# Antibody variants against a bacterial YCII-related protein

## The target and its site

The target is a bacterial YCII-related domain-containing protein. Its site is a mostly helical surface where nonpolar side chains lie among charged ones. The binder is an antibody Fv, numbered sequentially along each chain.

Target sequence: MSTVYIVILTYIKPLEEIDAAIPAHVEWLKKGYSEGIFLASGRRIPRNGGVILAKCESFASLEERLREDPFQVLKLATAEIIPFEPSMKTELLDSVF

Starting design: VH: QVQLQESGPGLVKPSETLSLTCTVSGFSISGHAWHWVRQAPGKGLEWLGVIVGKNLALYNTPFTSRLTISVDTSKNQFSLKLSSVTAADTAVYYCARSDFGALLHWGQGTLVTVSS VL: EIVLTQSPDFQSVTPKEKVTITCRASQSDNNKLHWYQQKPDQSPKLLIKHTSTLQSGIPSRFSGSGSGTDFTLTINSLEAEDAATYYCQQDGPKVDTFGQGTKLEIK

Predicted structure:
């Protein structure tokens, strides 16, 4: 059984710099989705960062993956990883986790 | 095997622009982070900057007004231009690829001397 | 910017001894620290990434530890080929920086 992770990205640079890097960030996200690691992601409200829902074998492997994110490489955002073990979920998610 | 090789003039006059190219083999330049690091004779390593994709760069603070890093994907190369050089810019220049934040693959380095 | 200060600057060492090199960061943050070896006229070589992860092909006598602002590189049972200059590096929240280096020579 894999632990589920919430990744909270918080922008630390002006939105203009964030916007310039979004295409590269999205390409990085696509790799995570294609490998079955990323389950969902989106923009925070208000727009001060993003959230990624991930299913990963370990905290350390997710940390390594995040270091390849262009937002991390270019120092545009910080990332916080919150692990949890799902004990309650809707039936719609039974095949996911 | 990944190989990185720096190339460019070994001698640059003061006030001119230092220009170097790193040729990458064994990896596509797309999808990775590429760095320049230098080392003045007898001194330690100094990080200059990183580029991601075609034009997304982050430069070390003292270099933000003089340094440009760029990519040529058709040649699988990335380049450094450092304008308005002085003798203090004399150094061995290394190109490198990061792997999870650490600089795993390094070029052999090329000495650039700034002298009249 | 995070300043990395290594200790010692220089150490003359005897083969088979245990050698410890320290790296202190000027600010505590969640950054991870990397260690490099550089022999004369050669490029730096990555030894340890993320504080303690030994790189493929690096002898097991090398290890890393630390947290917060204090980090160590340890060489257990030094060999003559380990004479080199060692650098720590952080890839923290603003820019990357290197320590000033620690030179090890064989007695």
């Amino acid at each position: 059984m894999s632990t589920v992770y919430i990744v909270i990205l918080t922008y630390i640079k002006p939105l203009e710099e964030i916007d310039a890097a979004i295409p590269a960030h999205v390409e990085w996200l696509k790799k995570g989705y294609s490998e079955g690691i990323f389950l969902a992601s989106g923009r925070r409200i208000p727009r001060n960062g993003g959230v990624i829902l991930a299913k990963c074998e370990s905290f350390a492997s997710l940390e390594e993956r995040l270091r390849e994110d262009p937002f991390q490489v270019l120092k545009l955002a910080t990332a916080e990883i919150i692990p949890f073990e799902p004990s309650m979920k809707t039936e719609l998610l039974d095949s996911v986790f | 095997q990944v190989q990185l090789q720096e190339s460019g003039p070994g001698l640059v006059k003061p006030s001119e622009t230092l220009s170097l190219t790193c040729t990458v083999s064994g990896f596509s330049i797309s999808g990775h982070a590429w760095h320049w690091v230098r080392q003045a004779p007898g001194k330690g390593l100094e990080w200059l900057g990183v580029i991601v994709g075609k034009n997304l760069a982050l430069y070390n603070t003292p270099f933000t007004s003089r340094l440009t890093i760029s990519v040529d994907t058709s040649k699988n190369q990335f380049s450094l231009k450092l304008s308005s050089v002085t003798a203090a810019d004399t150094a061995v220049y290394y190109c490198a690829r990061s792997d999870f934040g650490a600089l795993l693959h390094w070029g052999q380095g090329t000495l650039v001397t700034v002298s009249s | 910017e995070i300043v990395l200060t290594q200790s010692p600057d220089f150490q003359s060492v005897t083969p088979k001894e245990k050698v410890t090199i320290t790296c202190r960061a000027s600010q505590s943050d969640n950054n991870k620290l990397h260690w490099y070896q550089q022999k004369p006229d050669q490029s730096p070589k990555l030894l340890i990434k993320h504080t303690s992860t030994l790189q493929s092909g690096i002898p097991s006598r090398f290890s890393g530890s630390g947290s917060g602002t204090d980090f160590t590189l340890t060489i257990n049972s030094l060999e003559a080929e380990d004479a080199a200059t060692y650098y720590c590096q952080q890839d923290g929240p603003k820019v990357d920086t290197f320590g000033q280096g620690t030179k090890l020579e064989i007695k």

All structures and binding outcomes here are computational estimates, and none has been measured.

Initially, heavy-chain CDR-H2 rests on target A20, A21, P70 and V73 to K75, while CDR-H3 meets target E64 and E68. Light-chain CDR-L2 touches target R67, and CDR-L3 engages target K75. Each variant is made from the incumbent, the best design so far.

## CDR-H3 and the light-chain loops

Heavy-chain D99V replaces a CDR-H3 aspartate lying close to the like charge of target E68. The binder is now predicted to bind the target far more readily, and the change is carried forward. The valine only grazes E68, so the gain probably comes from relieving repulsion between two carboxylates.

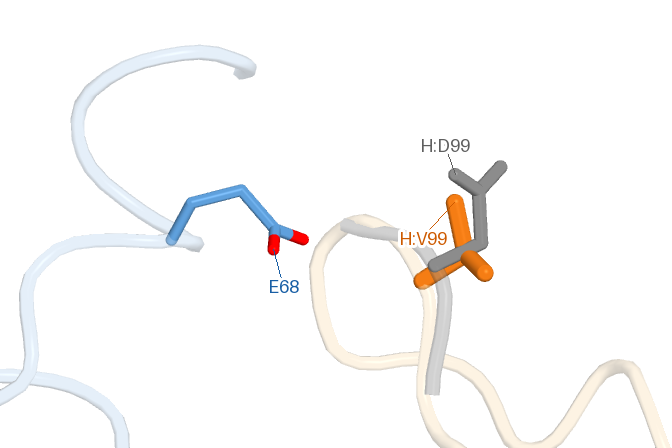
Heavy-chain D99V beside target E68, with the old side chain gray, the new one orange and the target blue. These views use one predicted model apiece and draw its polar contacts as dashes; the discussion ignores those that don't recur across predictions.

Light-chain G92Q adds a side chain to a CDR-L3 glycine whose backbone hydrogen-bonds to target K75. In terms of predicted binding, this is a step backward from the incumbent. The glutamine keeps that bond, but neighboring light-chain D91 loses its own backbone bond to K75, suggesting that a side chain disturbs the loop.

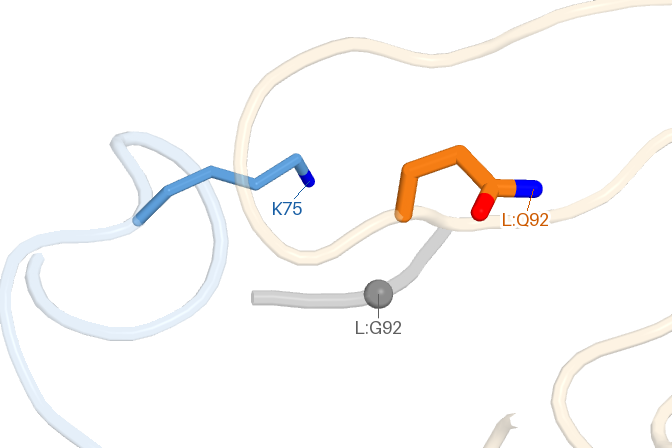
Light-chain G92Q with target K75.

Light-chain K32L + K94D replaces two lysines, the first in CDR-L1 brushing target R67 and Q72, the second in CDR-L3 brushing target K75. Modelled binding holds about steady versus the incumbent, which stays. The leucine lies against R67 and the aspartate remains marginal, while light-chain N31 loses its backbone hydrogen bond to R67. These effects may cancel.

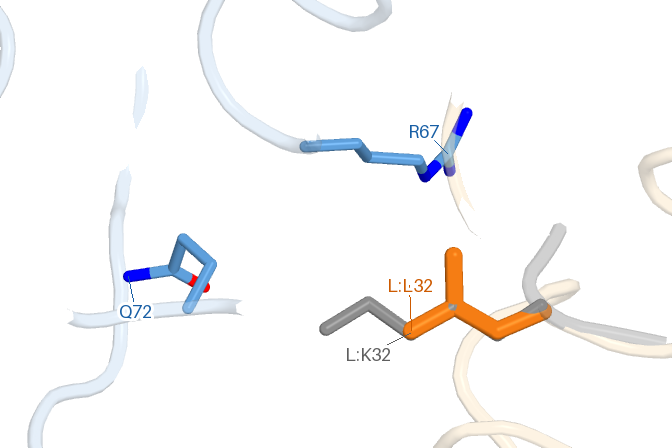
Light-chain K32L with target R67 and Q72.

## CDR-H2 and the rim of CDR-L3

Heavy-chain A57T alters a CDR-H2 alanine that just reaches target L74. The change leaves predicted affinity essentially as is and is not kept. Threonine makes equally little contact, so its hydroxyl and extra bulk apparently matter little.

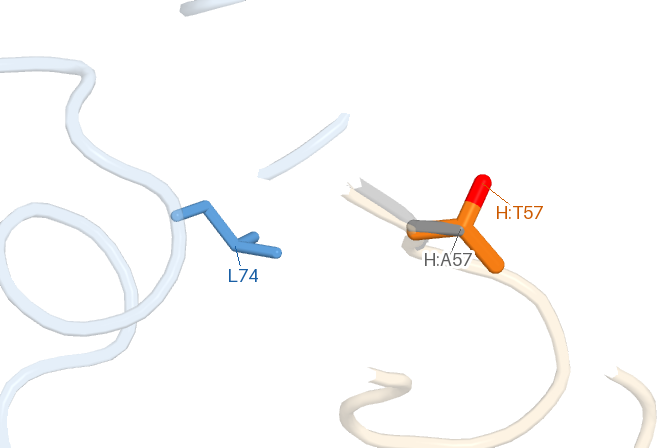
Heavy-chain A57T near target L74.

Light-chain P93N replaces a CDR-L3 proline in faint contact with target I12 and K75. The binder is expected to bind much as before, and the incumbent stands. The asparagine also skims target Q72, A77 and T78. Light-chain K32 gains a salt bridge to target E63 and contact with R67, and light-chain D91 gains a salt bridge to K75. Backbone hydrogen bonds lost from light-chain N31 and D91 may offset these additions.

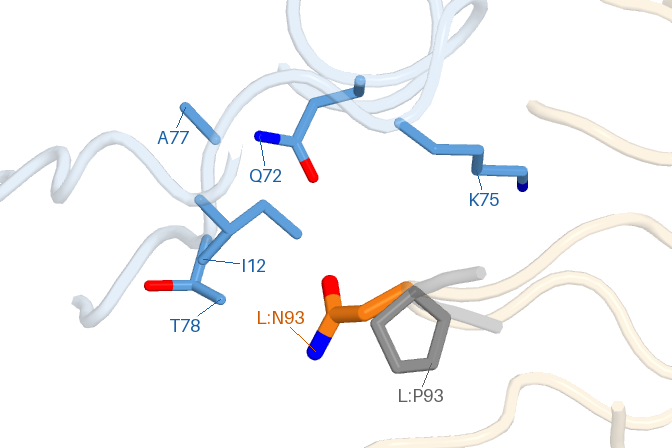
Light-chain P93N among target I12, Q72, K75, A77 and T78.

Heavy-chain V50A shortens a CDR-H2 valine that sits against target V73. For computed binding, this is a large step backward from the incumbent. Alanine makes no consistent contact with the target and is probably too small to fill this nonpolar space.

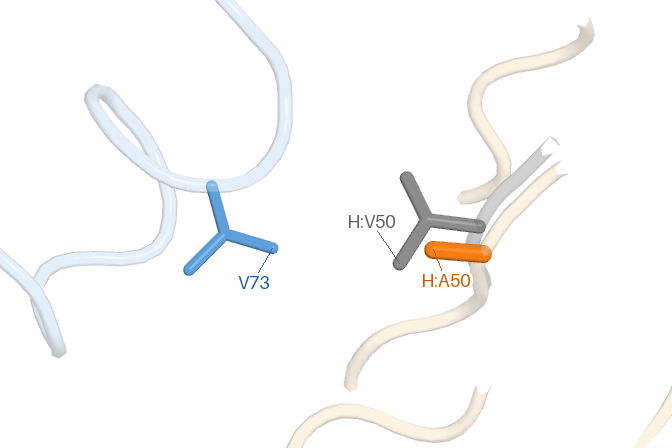
Heavy-chain V50A with target V73.

## CDR-H3 at the acidic patch

Heavy-chain F100G removes a ring that lies across target E64, R67 and E68, at a position whose backbone hydrogen-bonds to E68. Predicted binding improves over the incumbent, and this variant takes its place.

The backbone bond survives, although heavy-chain A33 and V50 lose their packing with target V73 and light-chain N31 loses its bond to R67. Contacts alone do not explain the gain. One possibility is that the ring screened charged groups from water without offering them polar partners.

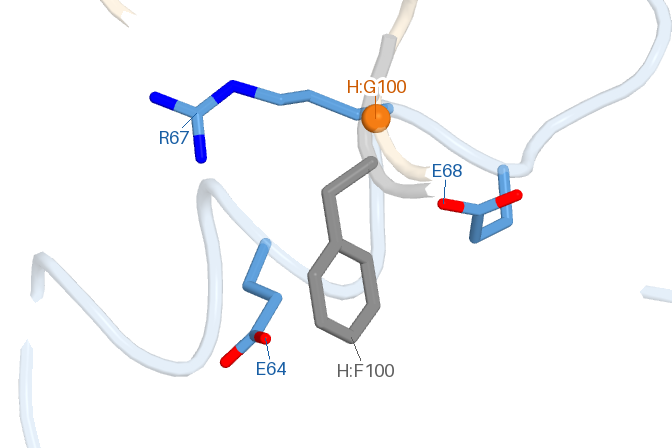
Heavy-chain F100G with target E64, R67 and E68.

## CDR-L3 around target K75

Light-chain G92Y puts an aromatic ring on the glycine that hydrogen-bonds to target K75. The change greatly weakens predicted affinity. Tyrosine loses the backbone bond and only skims target K75 and T78. Heavy-chain V50 regains target V73 and light-chain K49 forms a salt bridge with target E64, but these apparently cannot compensate for disturbing CDR-L3.

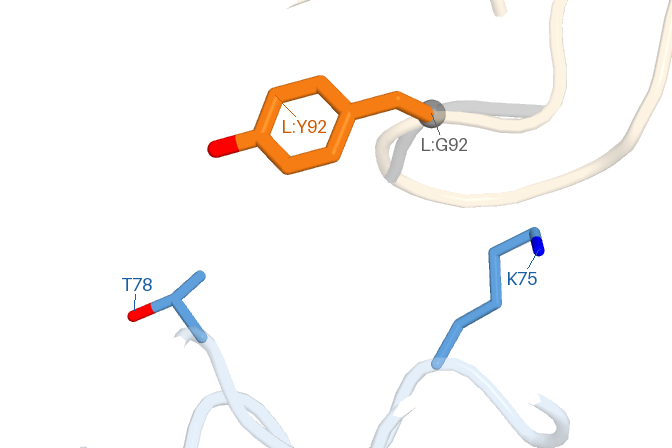
Light-chain G92Y with target K75 and T78.

Light-chain D96F replaces the aspartate that forms a salt bridge with target K75. The binder is now predicted to bind far less readily. The ring lies against the lysine but cannot balance its charge. Losing the ion pair is the likely cause, and it seems to outweigh renewed packing of heavy-chain A33 and V50 against target V73.

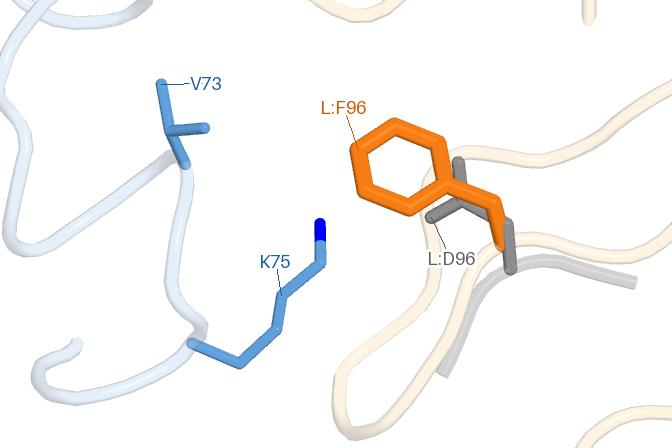
Light-chain D96F with target V73 and K75.

Light-chain P93K puts a positive charge in place of the proline that grazes target K75. In modelled binding, this is a major setback relative to the incumbent. The new lysine rests on target T78, and heavy-chain V50 again meets target V73. Because asparagine is tolerated here in an earlier background, the cost may lie in lysine's length or its charge near K75.

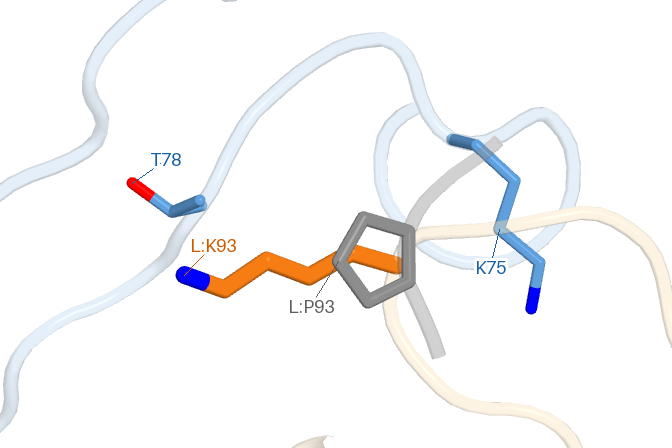
Light-chain P93K with target K75 and T78.

## The CDR-H2 tip and the CDR-L3 backbone

Heavy-chain L56G + light-chain D91N removes a leucine lying against target A20, A21 and L74, and neutralizes an aspartate whose backbone bonds to target K75. Computed binding improves over the incumbent, and both changes are carried forward.

The glycine barely reaches A20 and L74, the asparagine only grazes K75, and heavy-chain V50 recovers its packing with target V73. A smaller loop tip might let CDR-H2 settle better, but neither change is tested alone, so neither can take the credit.

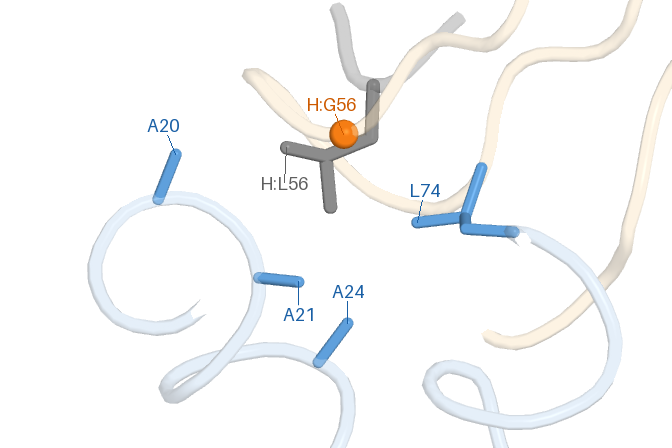
Heavy-chain L56G with target A20, A21, A24 and L74.

Heavy-chain G56F places a ring on that new glycine, which lightly touches target A20 and L74. The change sharply weakens expected affinity. The model finds no reliable placement for the binder, so new contacts cannot be assigned. Crowding at the loop tip is a plausible cause.

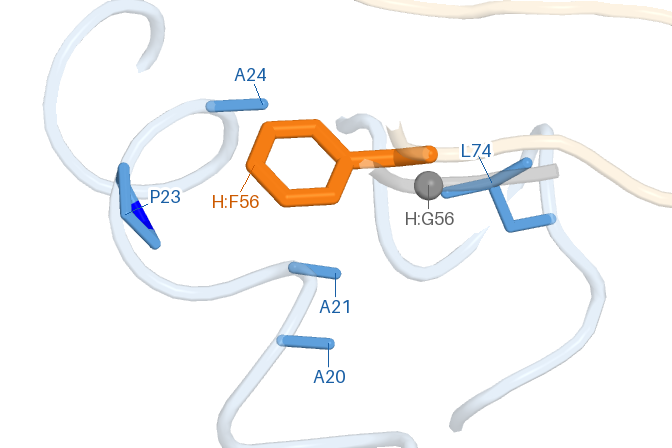
Heavy-chain G56F with target A20, A21, P23, A24 and L74.

Light-chain P93E introduces a negative charge at the proline bordering target K75. The binder is predicted to bind less readily. Glutamate hardly touches the lysine, and the backbone bond to K75 shifts from light-chain G92 to N91. Since both charges fare poorly at position 93, long charged side chains may unsettle this turn whatever their sign.

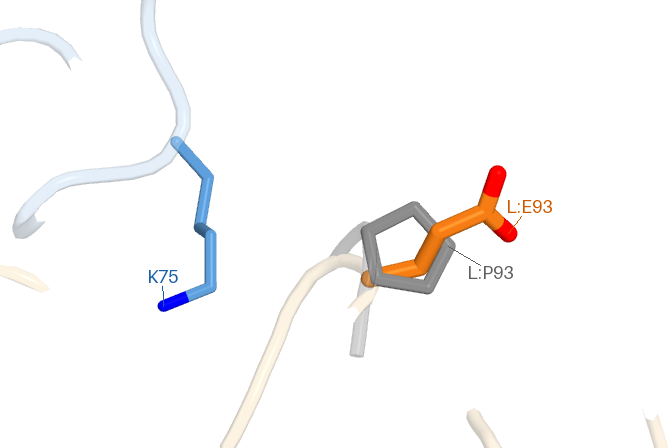
Light-chain P93E near target K75.

Light-chain G92L gives a branched nonpolar side chain to the glycine bonded to target K75. In predicted binding, it falls behind the incumbent. The backbone bond persists, so the contacts do not explain the loss. With glutamine, tyrosine and leucine all unfavorable, the loop may need glycine's small size or backbone freedom.

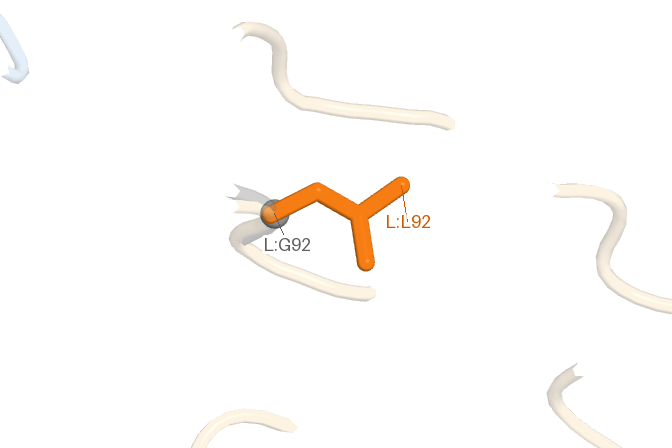
Light-chain G92L, with no target residue close enough to be drawn.

## The flanks of CDR-H2 and CDR-L3

Heavy-chain N55V + light-chain K94D changes a CDR-H2 asparagine resting on target A20 and a lysine at the fringe of target K75. Modelled binding deteriorates markedly versus the incumbent. Valine retains only slight contact with A20, and the aspartate forms no salt bridge. K94D also appears in the earlier neutral pair, which casts suspicion on N55V without isolating it.

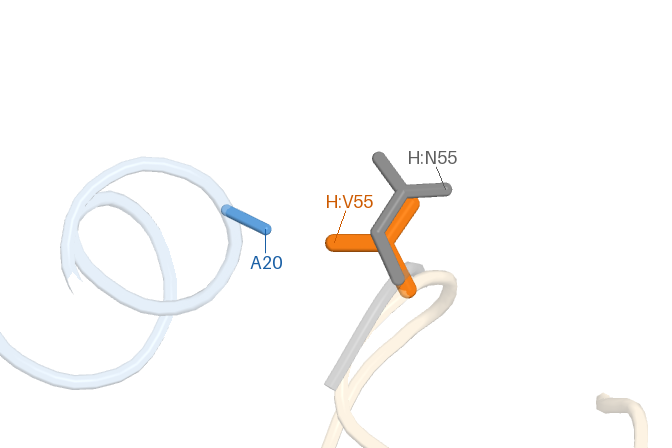
Heavy-chain N55V with target A20.

Heavy-chain L58G + S98R removes a CDR-H2 leucine lying against target L74 and K75, and enlarges a CDR-H3 serine that just reaches target E68. The pair greatly weakens predicted affinity, and no dependable bound arrangement emerges. Lost nonpolar contact, crowding by arginine or both could be responsible.

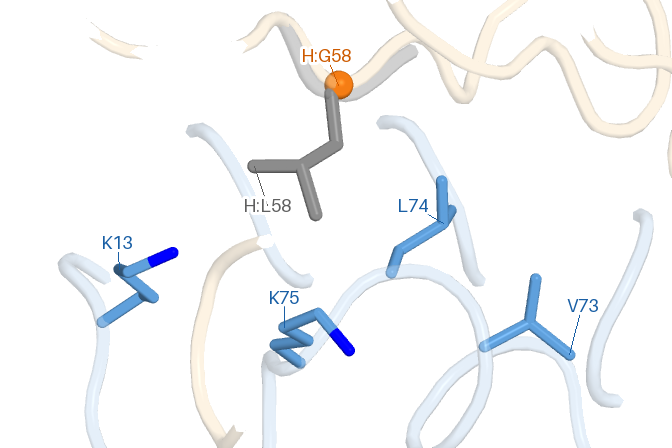
Heavy-chain L58G, laid onto the earlier design's pose, with target K13, V73, L74 and K75.

Light-chain V95W enlarges a CDR-L3 valine in marginal contact with target K75. The binder is expected to bind less readily. Tryptophan touches the lysine just as lightly, so the contacts offer no explanation, though its bulk may fit poorly within the antibody.

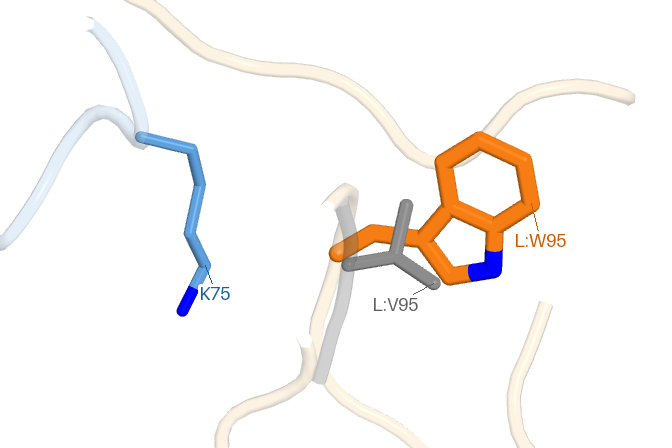
Light-chain V95W near target K75.

Heavy-chain L58K + light-chain V95E puts charges in place of the leucine covering target L74 and K75 and the valine at the edge of K75. In terms of predicted binding, this is a large step backward from the incumbent. The new lysine still meets L74, but no longer packs against K75 and approaches the like charge of target K13. The glutamate barely reaches K75. Repulsion and lost packing are plausible causes, although the two changes cannot be separated.

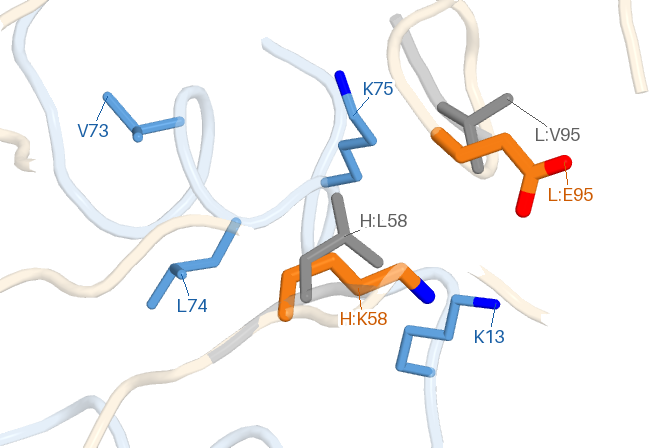
Heavy-chain L58K + light-chain V95E with target K13, V73, L74 and K75.

## The whole interface

The best design carries heavy-chain D99V + F100G + L56G and light-chain D91N. It is predicted to bind far better than the start, with a confidently modelled interface.

Final design: VH: QVQLQESGPGLVKPSETLSLTCTVSGFSISGHAWHWVRQAPGKGLEWLGVIVGKNGALYNTPFTSRLTISVDTSKNQFSLKLSSVTAADTAVYYCARSVGGALLHWGQGTLVTVSS VL: EIVLTQSPDFQSVTPKEKVTITCRASQSDNNKLHWYQQKPDQSPKLLIKHTSTLQSGIPSRFSGSGSGTDFTLTINSLEAEDAATYYCQQNGPKVDTFGQGTKLEIK

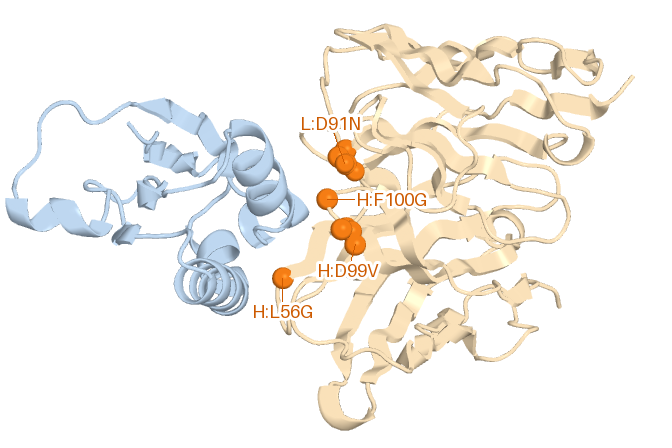
The final complex, with the target pale blue, the binder pale orange and side chains that differ from the start as orange spheres.

The predictions favor a nonpolar CDR-H2 face, with heavy-chain V50, V52 and L58 covering target P70, V73 and L74. At the loop tip, they favor heavy-chain N55 against target A20 and glycine at position 56, although the evidence for positions 55, 56 and 58 comes largely from paired changes. Target K75 is best served by the carboxylate of light-chain D96 and a backbone hydrogen bond from light-chain G92, while light-chain H50 rests on target R67. Near target E68, the preference is for uncharged valine at heavy-chain 99 and glycine at 100, which bonds through its backbone.

The predictions disfavor an acid beside target E68, and possibly a base beside target K13. They also argue against shrinking heavy-chain V50, placing rings at heavy-chain 56 or 100, adding bulk at light-chain 92 or 95, putting long charged residues at light-chain 93, and giving up the salt bridge to target K75.